The nanobody discussed here covers a patch of strands and loops, with a helix at one edge, on a PilZ domain-containing protein from Bacillaceae. The patch mixes charged and hydrophobic side chains. All structures and outcomes below are computed, so the rankings reflect predicted interfaces and not measured affinity.

Target: MLYKRNEYFRYTFEEPFKATFRLIKDASETSPEEISKKGNCKMIDISPKGVKMYSELFIAIDKLNHVELQFQLDETPMQIIGEFIWSRRQKEGFEYGVRLMGDEVSESLIISELKSRRKKELELKK

Starting nanobody: QVQLVESGGGLVQAGGSLRLSCAASGSISIFSRVGWYRQAPGKQRELVAAIYSPDLIKYADSVKGRFTLSRDNAKNTVYLQMNSLKPEDTAVYYCNVDGFTDYWGQGTQVTVSS

Structure prediction before any mutation:
């Protein structure tokens, strides 16, 4: 992957950050349900284009490849669709790499919310 | 609070067309999932079409190629263009906005005669 030099802001949480998600299913004759019930996850890091998340839930990402993430970084709650890119088993659960499928508006909002959050964190450490 | 008002339903002959509109009053996020569901008598509600993101619009297999979902964010309105209608498309059609709060319209009847 060669986007690193023009990479956007990436933020690693000091402690895994609570979020919720729902899996998006294809509507079909055999599977009429379209969105799963809410699940809990924790975000390990985030950028305008991606999230690394952790969940105890196994997700067969080769069959269920879209996810809706809900979280609030600072003042504005956000709901963004993503695509699972990879999964990795951990001792007590799974890590998932998620590419965010937002647009320029969502990317700008993530950046501004992260900057505001980081400013507040730095002031608390002083 | 958000209120959803569906319009455009009615009676149409098979092979005909209808355009459903769903206008939202109040603020909804442009990131909210917006969709159309339908429910025929004696059947479970099913997804017809939904827009999940700018790059992800899904259709039920039974309507692919005949129905087109579009969203006009400036008018806070979602449209479902229904072409080549069949009697089995007869149902009450519901607009749904699903974000941090789930909103449903009251439904609009579509009846397709043979």
């Amino acid at each position: 992957m060669l986007y690193k030099r023009n990479e956007y802001f990436r933020y690693t949480f000091e402690e895994p950050f609570k979020a919720t998600f729902r899996l998006i299913k294809d509507a079909s004759e055999t599977s009429p349900e379209e969105i799963s019930k809410k699940g809990n996850c924790k975000m390990i890091d985030i950028s305008p284009k991606g999230v690394k998340m952790y969940s105890e839930l196994f997700i067969a990402i080769d069959k269920l490849n879209h996810v809706e993430l809900q979280f609030q970084l600072d003042e504005t709650p956000m709901q963004i669709i993503g695509e699972f890119i990879w999964s990795r088993r951990q001792k007590e659960g799974f890590e998932y790499g998620v590419r965010l499928m937002g647009d320029e508006v969502s990317e700008s909002l993530i950046i501004s919310e992260l900057k505001s959050r980081r400013k507040k964190e730095l002031e608390l450490k002083k | 609070q958000v209120q959803l008002v569906e319009s455009g339903g009615g009676l149409v002959q098979a092979g005909g067309s209808l355009r459903l509109s769903c206008a939202a009053s109040g603020s909804i996020s442009i990131f909210s999932r917006v969709g159309w569901y339908r429910q025929a008598p004696g059947k479970q509600r099913e997804l017809v079409a939904a827009i999940y993101s700018p790059d992800l619009i899904k259709y039920a297999d039974s309507v692919k190629g005949r129905f087109t979902l579009s969203r006009d964010n400036a008018k806070n309105t979602v449209y479902l263009q229904m072409n080549s209608l069949k009697p089995e498309d007869t149902a009450v059609y519901y607009c749904n906005v699903d974000g941090f709060t789930d909103y449903w319209g009251q439904g609009t009847q579509v009846t397709v005669s043979s």

Numbering runs sequentially along each chain, without an antibody scheme. Residues belong to the binder unless marked as the target's. Each step mutates the running best, initially the starting nanobody, and is compared with it.

## Step 1: S53D, D98E

The pair S53D and D98E scores below the starting design and is dropped. Originally, S53 in CDR2 rests against target I81, while D98 in CDR3 forms a salt bridge with target R22. The variant cannot be placed reliably, so its contacts are unknown. A charge beside an isoleucine may be costly, as may lengthening the acid at 98.

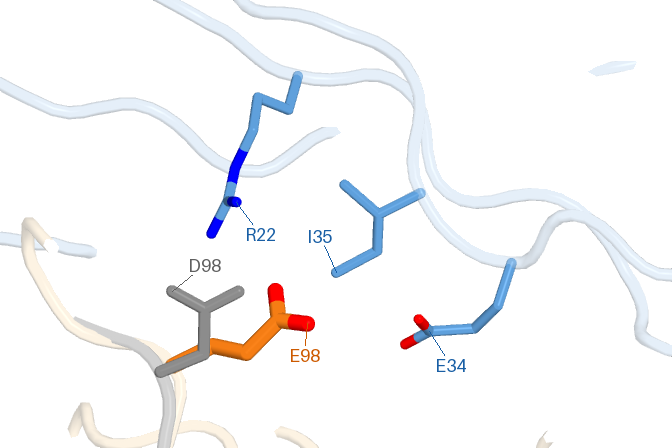
D98E overlaid on the earlier pose near target R22, E34 and I35, with the old side chain gray, the new one orange and target residues blue. Dashes in these pictures mark polar contacts in a single prediction; only those that persist from model to model count as bonds in the text.

## Step 2: S29T, F31W, S32A, D55E

With S29T, F31W and S32A in CDR1 and D55E in CDR2, computed binding goes up, giving a new running best. W31 keeps the phenylalanine's contact with target S106 and adds a hydrogen bond to target D103, which an indole NH can donate and a phenyl ring cannot. The longer E55 reaches target R99 for a salt bridge, while T29 and A32 contribute little directly.

The pose also shifts: L47 and Y52 trade target E34 for target E33, which now pairs with binder R33 too. The gain cannot be assigned to one mutation.

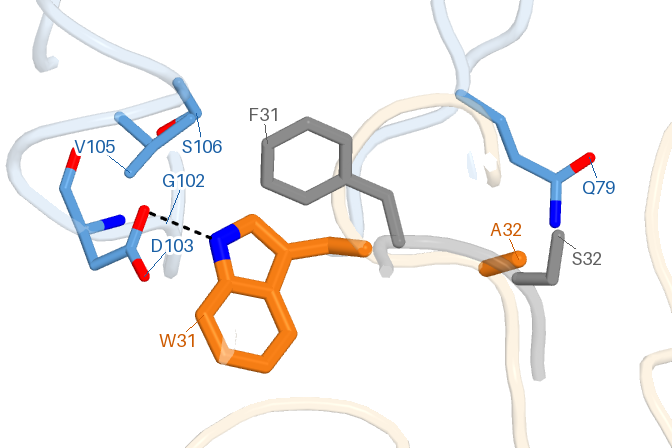
F31W and S32A beside target Q79, D103, V105 and S106.

## Step 3: D98L, T101N

D98L and T101N, both in CDR3, come out far ahead in the prediction and are carried forward. Position 98 gives up its salt bridge, and the leucine nestles among target R22, I24, I35 and E68. The isoleucines and the carbon stems of the charged residues plausibly make this a better home for a nonpolar group. N101 only grazes target K38.

Elsewhere, W31 gains contact with target I80 and a backbone-to-backbone hydrogen bond with target I81, while E55 loses its salt bridge. Leucine looks like the main contributor, though this step does not isolate it.

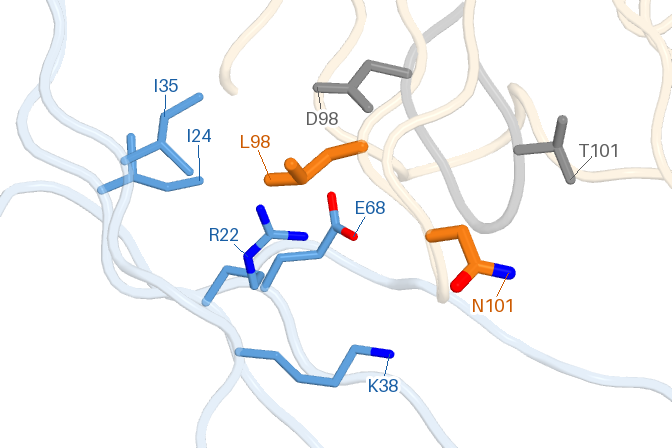
D98L and T101N with target R22, I24, I35, K38 and E68.

## Step 4: R33K, A50I, S53T, L56F

Combining R33K in CDR1 with A50I, S53T and L56F in CDR2 ranks far worse, and none is kept. No dependable pose emerges. R33 in the running best lies along target I24, I35 and I81 and pairs with target E33. Lysine keeps the charge but lacks the flat guanidinium group, and the other three mutations add bulk that may not fit.

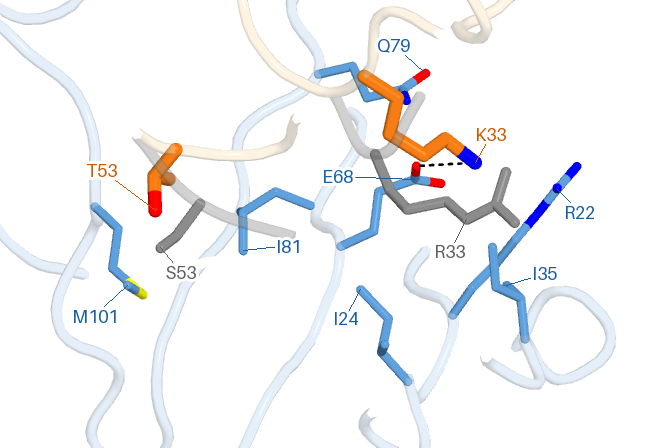
R33K and S53T near target I24, I35, E68, I81 and M101.

## Step 5: L98I, G99A

The calculation disfavors L98I with G99A, so the running best stands. I98 still touches target R22 and I35 but loses target I24 and E68. A99 meets target Q79 and keeps the backbone hydrogen bond to target Q70, but not the one to target E68. Isoleucine branches closer to the backbone than leucine, so shape may matter here as well as hydrophobicity.

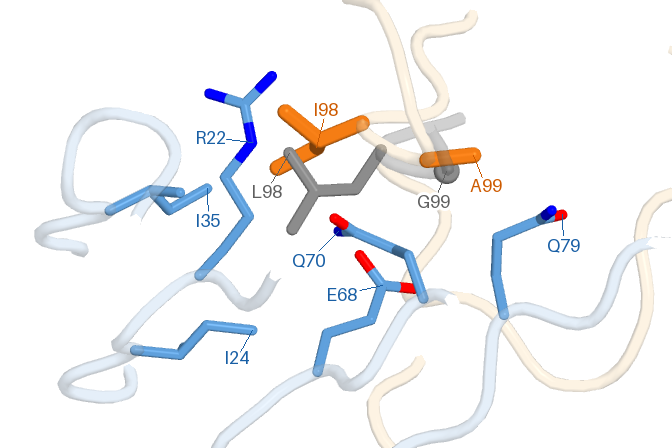
L98I and G99A among target R22, I24, I35, E68, Q70 and Q79.

## Step 6: K58R, F100M

K58R in CDR2 and F100M in CDR3 score far below the running best and are discarded. Either residue at 58 merely brushes target A27. F100, however, spreads across target Q70, F71, P77 and Q79 and has a backbone hydrogen bond with target K38, whereas M100 retains only target Q79. Losing the broad, rigid ring is the likelier cause.

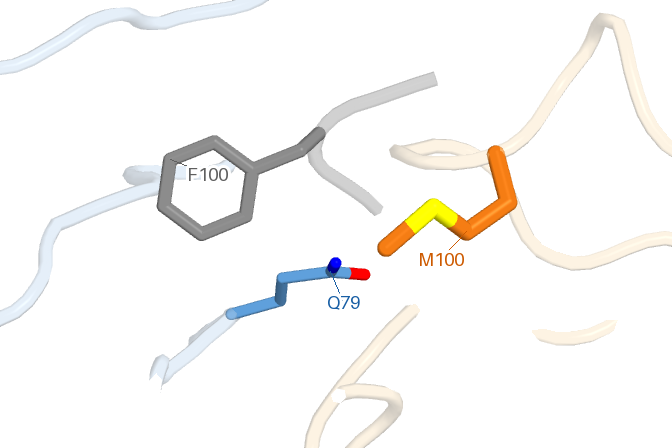
F100M beside target Q79, with the old binder overlaid on the new pose.

## Step 7: L56I, L98F, G99W, F100W

Computed binding goes down sharply with L56I, L98F, G99W and F100W, and the set is dropped. I56 gains contacts with target H66, I81 and M101, W99 lies along target P77 to Q79, and W100 still covers target Q70, F71 and P77. But F98 misses target I24 and I35, the pose shifts, and W31 loses target M78, I80 and I81. The bulkier CDR3 seems to win new contacts at the expense of more useful ones.

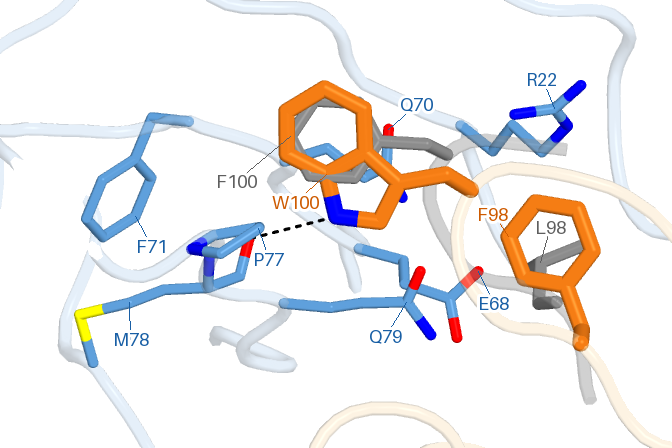
F100W and L98F with target R22, E68, Q70, F71, P77 and Q79.

## Step 8: I28V, S53L, F100A, N101F

The variant carrying I28V, S53L, F100A and N101F finishes far behind in the prediction and is set aside. Its placement is uncertain. Alanine removes the ring at 100, and valine shortens a CDR1 side chain that touches target Q79. The larger residues at 53 and 101 evidently do not compensate.

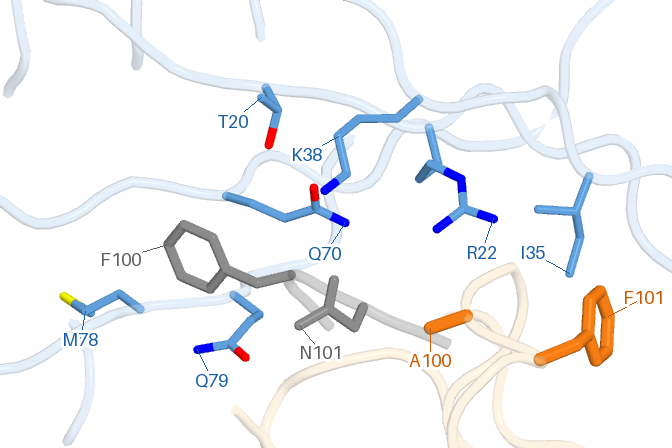
F100A and N101F overlaid on the earlier pose near target R22, K38, Q70 and Q79.

## Step 9: L98E

On its own, L98E ranks far worse, and leucine stays. The model finds no convincing arrangement for the complex. Although target R22 offers a positive charge, glutamate would also sit by target I24, I35 and the like-charged E68. This single mutation supports reading the site as one that prefers a nonpolar occupant.

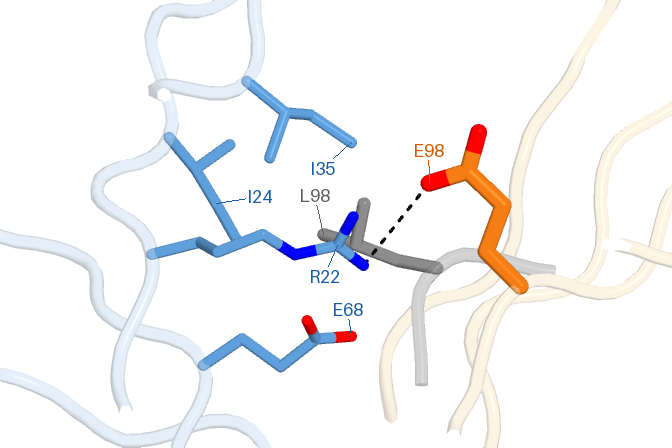
L98E near target R22, I24, I35 and E68.

## Step 10: L56V

L56V alone is favored by the calculation and joins the running best. L56 only skims target D26 and H66, while the shorter valine sits against that histidine. S53 gains a hydrogen bond to target H66 and Y52 reaches target A27, although framework N73 loses its hydrogen bond to target D103. The smaller side chain probably lets CDR2 settle closer.

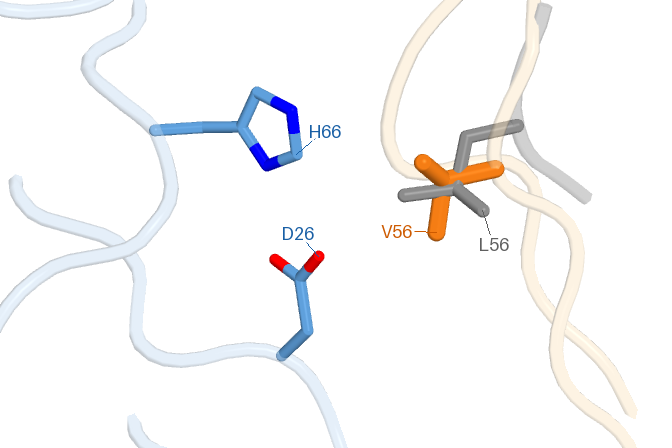
L56V beside target D26 and H66.

## Step 11: W31I, V56D, K58I, F100H

Together, W31I, V56D, K58I and F100H are strongly disfavored by the calculation and are not retained. There is no trustworthy pose to inspect. By now W31 lies between target M78 and I80, the target loop at G102 and D103, and the target helix bearing V105, S106 and L109. Isoleucine is unlikely to span all that, and positions 56 and 100 become more polar at the same time.

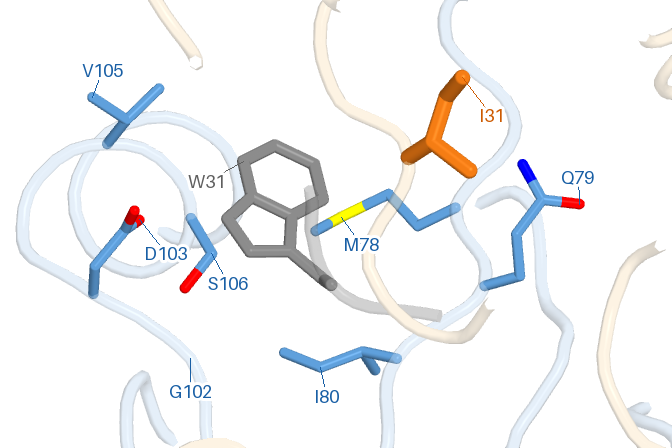
W31I overlaid on the earlier pose near target M78, I80, D103, V105 and S106.

## Step 12: Y52N, G99N

Y52N plus G99N scores far below the running best, which is unchanged. The binder's position is unresolved. Y52 in CDR2 contacts target I24, D26, A27 and E33, hydrogen bonding to E33 and the A27 backbone on the target. Asparagine can form hydrogen bonds but lacks that reach and surface, and at 99 it may crowd the backbone's approach to target E68.

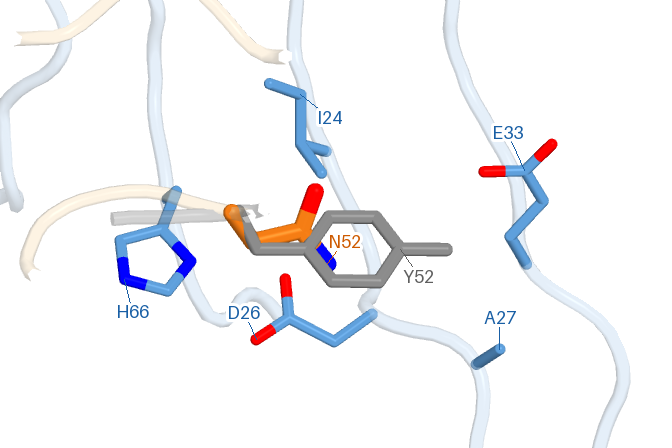
Y52N overlaid on the earlier pose near target I24, D26, A27 and E33.

## Step 13: W31F, L98S

With W31F and L98S, computed binding goes down, and both are dropped. F31 preserves much of the tryptophan's packing and its backbone pairing with target I81, but loses target G102, L109 and the hydrogen bond to D103. S98 keeps only target I35. Both sites are less well filled, and their shares of the loss cannot be separated.

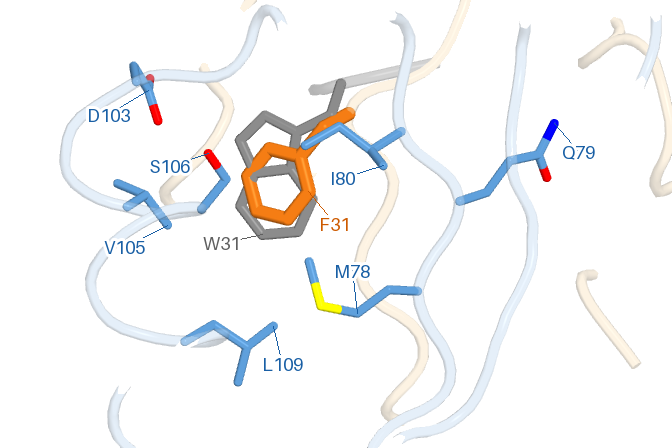
W31F with target M78, I80, D103, V105, S106 and L109.

## Step 14: Y52V, P54A

The CDR2 pair Y52V and P54A ranks far worse and goes no further. The docking is too uncertain to read. Valine has neither the tyrosine's ring nor its hydroxyl, while alanine replaces a proline that touches target M101 and may stiffen the loop.

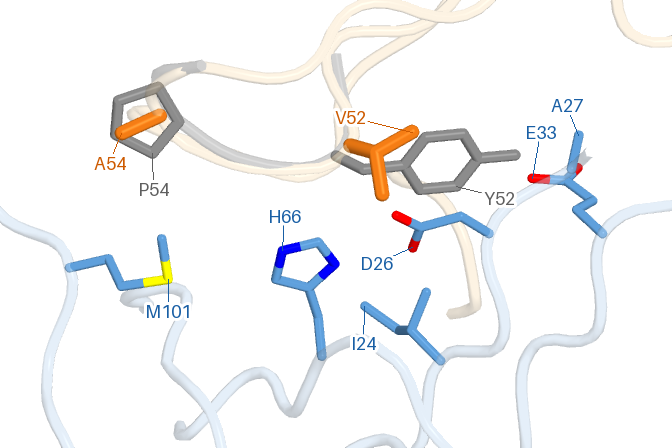
Y52V and P54A overlaid on the earlier pose near target I24, A27, E33 and M101.

## Step 15: W31D, P54E, F100Y, Y103F

W31D, P54E, F100Y and Y103F come out well behind in the prediction, by a large margin, and are discarded. No reliable complex is modelled. Aspartate at 31 would put a charge among hydrophobic residues and near target D103, and glutamate at 54 would face target M101. Those changes could mask any effect of the milder swaps at 100 and 103.

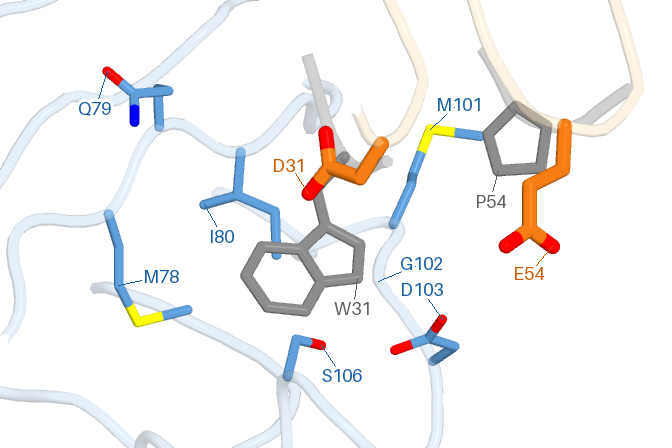
W31D and P54E overlaid on the earlier pose near target M78, I80, M101 and D103.

## Step 16: I28F, Y52I

Computed binding falls steeply with I28F and Y52I, so neither is adopted. The pose is again doubtful. Isoleucine at 52 is hydrophobic but cannot reproduce the tyrosine's hydrogen bonds, and phenylalanine at 28 may be too large beside target Q79.

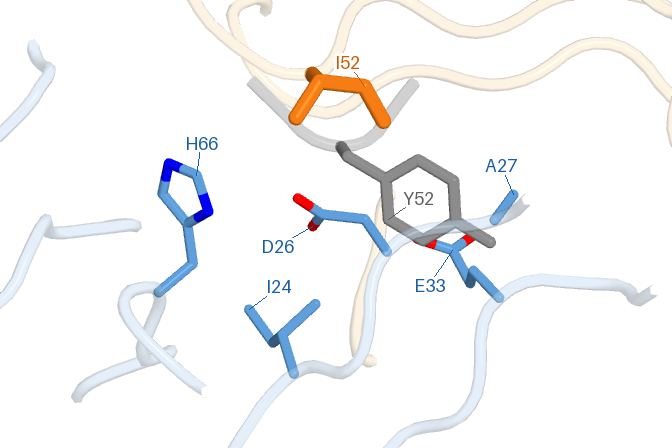
Y52I near target I24, D26, A27, E33 and H66.

## Step 17: I28L, G99S

I28L with G99S scores far below the running best and is left out. L28 largely withdraws from target Q79. S99 touches that glutamine, and its backbone hydrogen bond goes to target Q70 instead of E68. R33 loses target I24, while T29 gains hydrogen bonds to target Q79. These modest changes do not fully explain so large a drop.

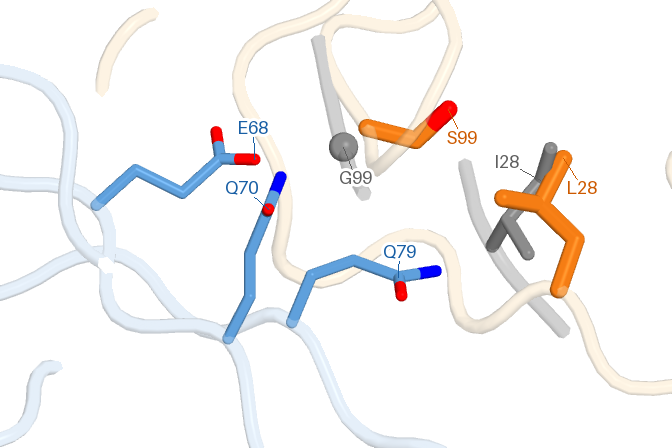
G99S and I28L with target E68, Q70 and Q79.

## Step 18: I28V, R33M, S53K, L98V

The calculation heavily disfavors I28V, R33M, S53K and L98V, and the running best holds. The variant has no well-defined pose. Methionine cannot form the salt bridge with target E33, lysine is much longer than the serine beside target H66, and the valines shorten two contacting side chains. Any of these could contribute.

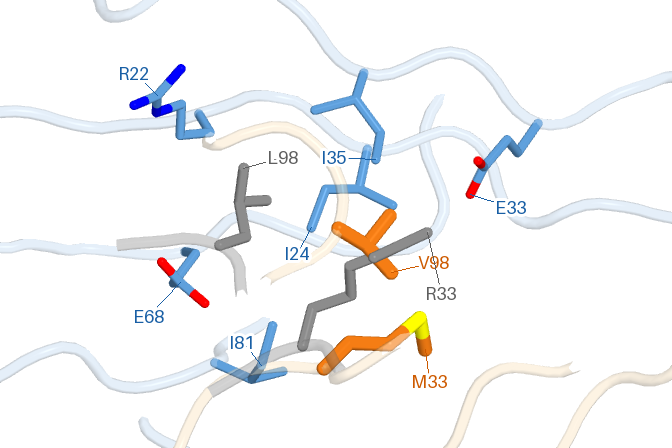
L98V and R33M overlaid on the earlier pose near target R22, I24, E33, I35 and I81.

## Step 19: R33K, L98R, G99N, N101A

R33K, L98R, G99N and N101A together rank far worse and are dropped. Their contacts cannot be established. Arginine at 98 might pair with target E68, but it would also bring a positive charge next to target R22 and the isoleucines. The changes at 33 and 99 may further disturb the same area.

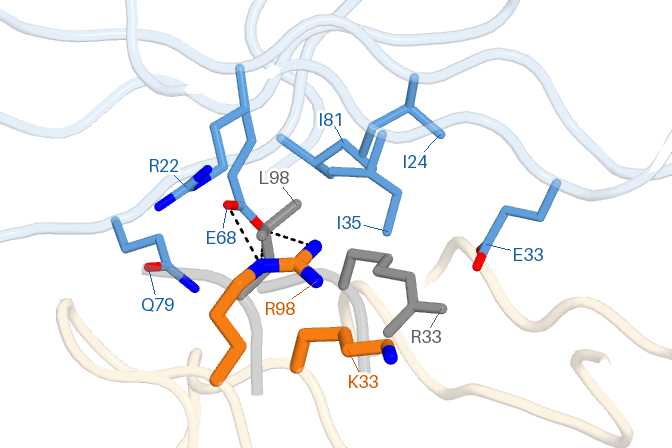
L98R and R33K near target R22, I24, E33, I35 and E68.

## The resulting design

The overall best is the design from step 10, carrying S29T, F31W, S32A, D55E, L56V, D98L and T101N. It ranks far better than the start, with a confidently predicted interface.

Final nanobody: QVQLVESGGGLVQAGGSLRLSCAASGSITIWARVGWYRQAPGKQRELVAAIYSPEVIKYADSVKGRFTLSRDNAKNTVYLQMNSLKPEDTAVYYCNVLGFNDYWGQGTQVTVSS

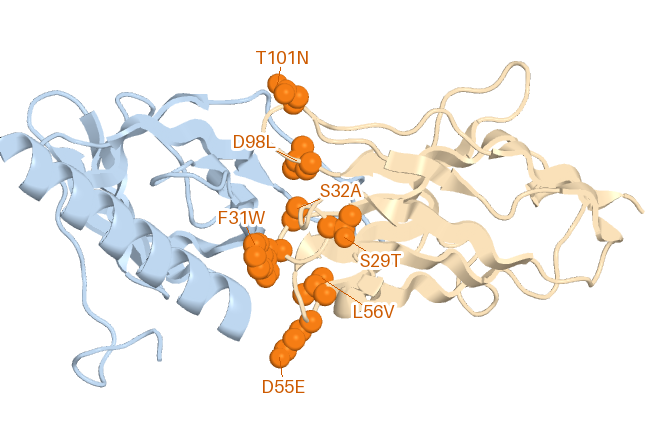
The whole final complex, target pale blue and binder pale orange, with side chains that differ from the start as orange spheres.

## What this target wants

The predictions favor tryptophan at 31, reaching from target M78 and I80 to the helix and hydrogen bonding to target D103. They favor leucine at 98, against target I24 and I35, and phenylalanine at 100, over target Q70, F71 and P77. R33 and Y52 each combine packing with polar bonds to target E33, and small residues suit the area by target H66, with serine at 53 and valine at 56.

Glycine at 99 appears worth keeping, since every variant replacing it ranks worse. The predictions also argue against charge at 98, extra bulk across CDR3, and smaller residues at 31, 52 or 100. Only L98E and L56V are tested alone, so the other preferences are inferences from combined mutations and their modelled contacts.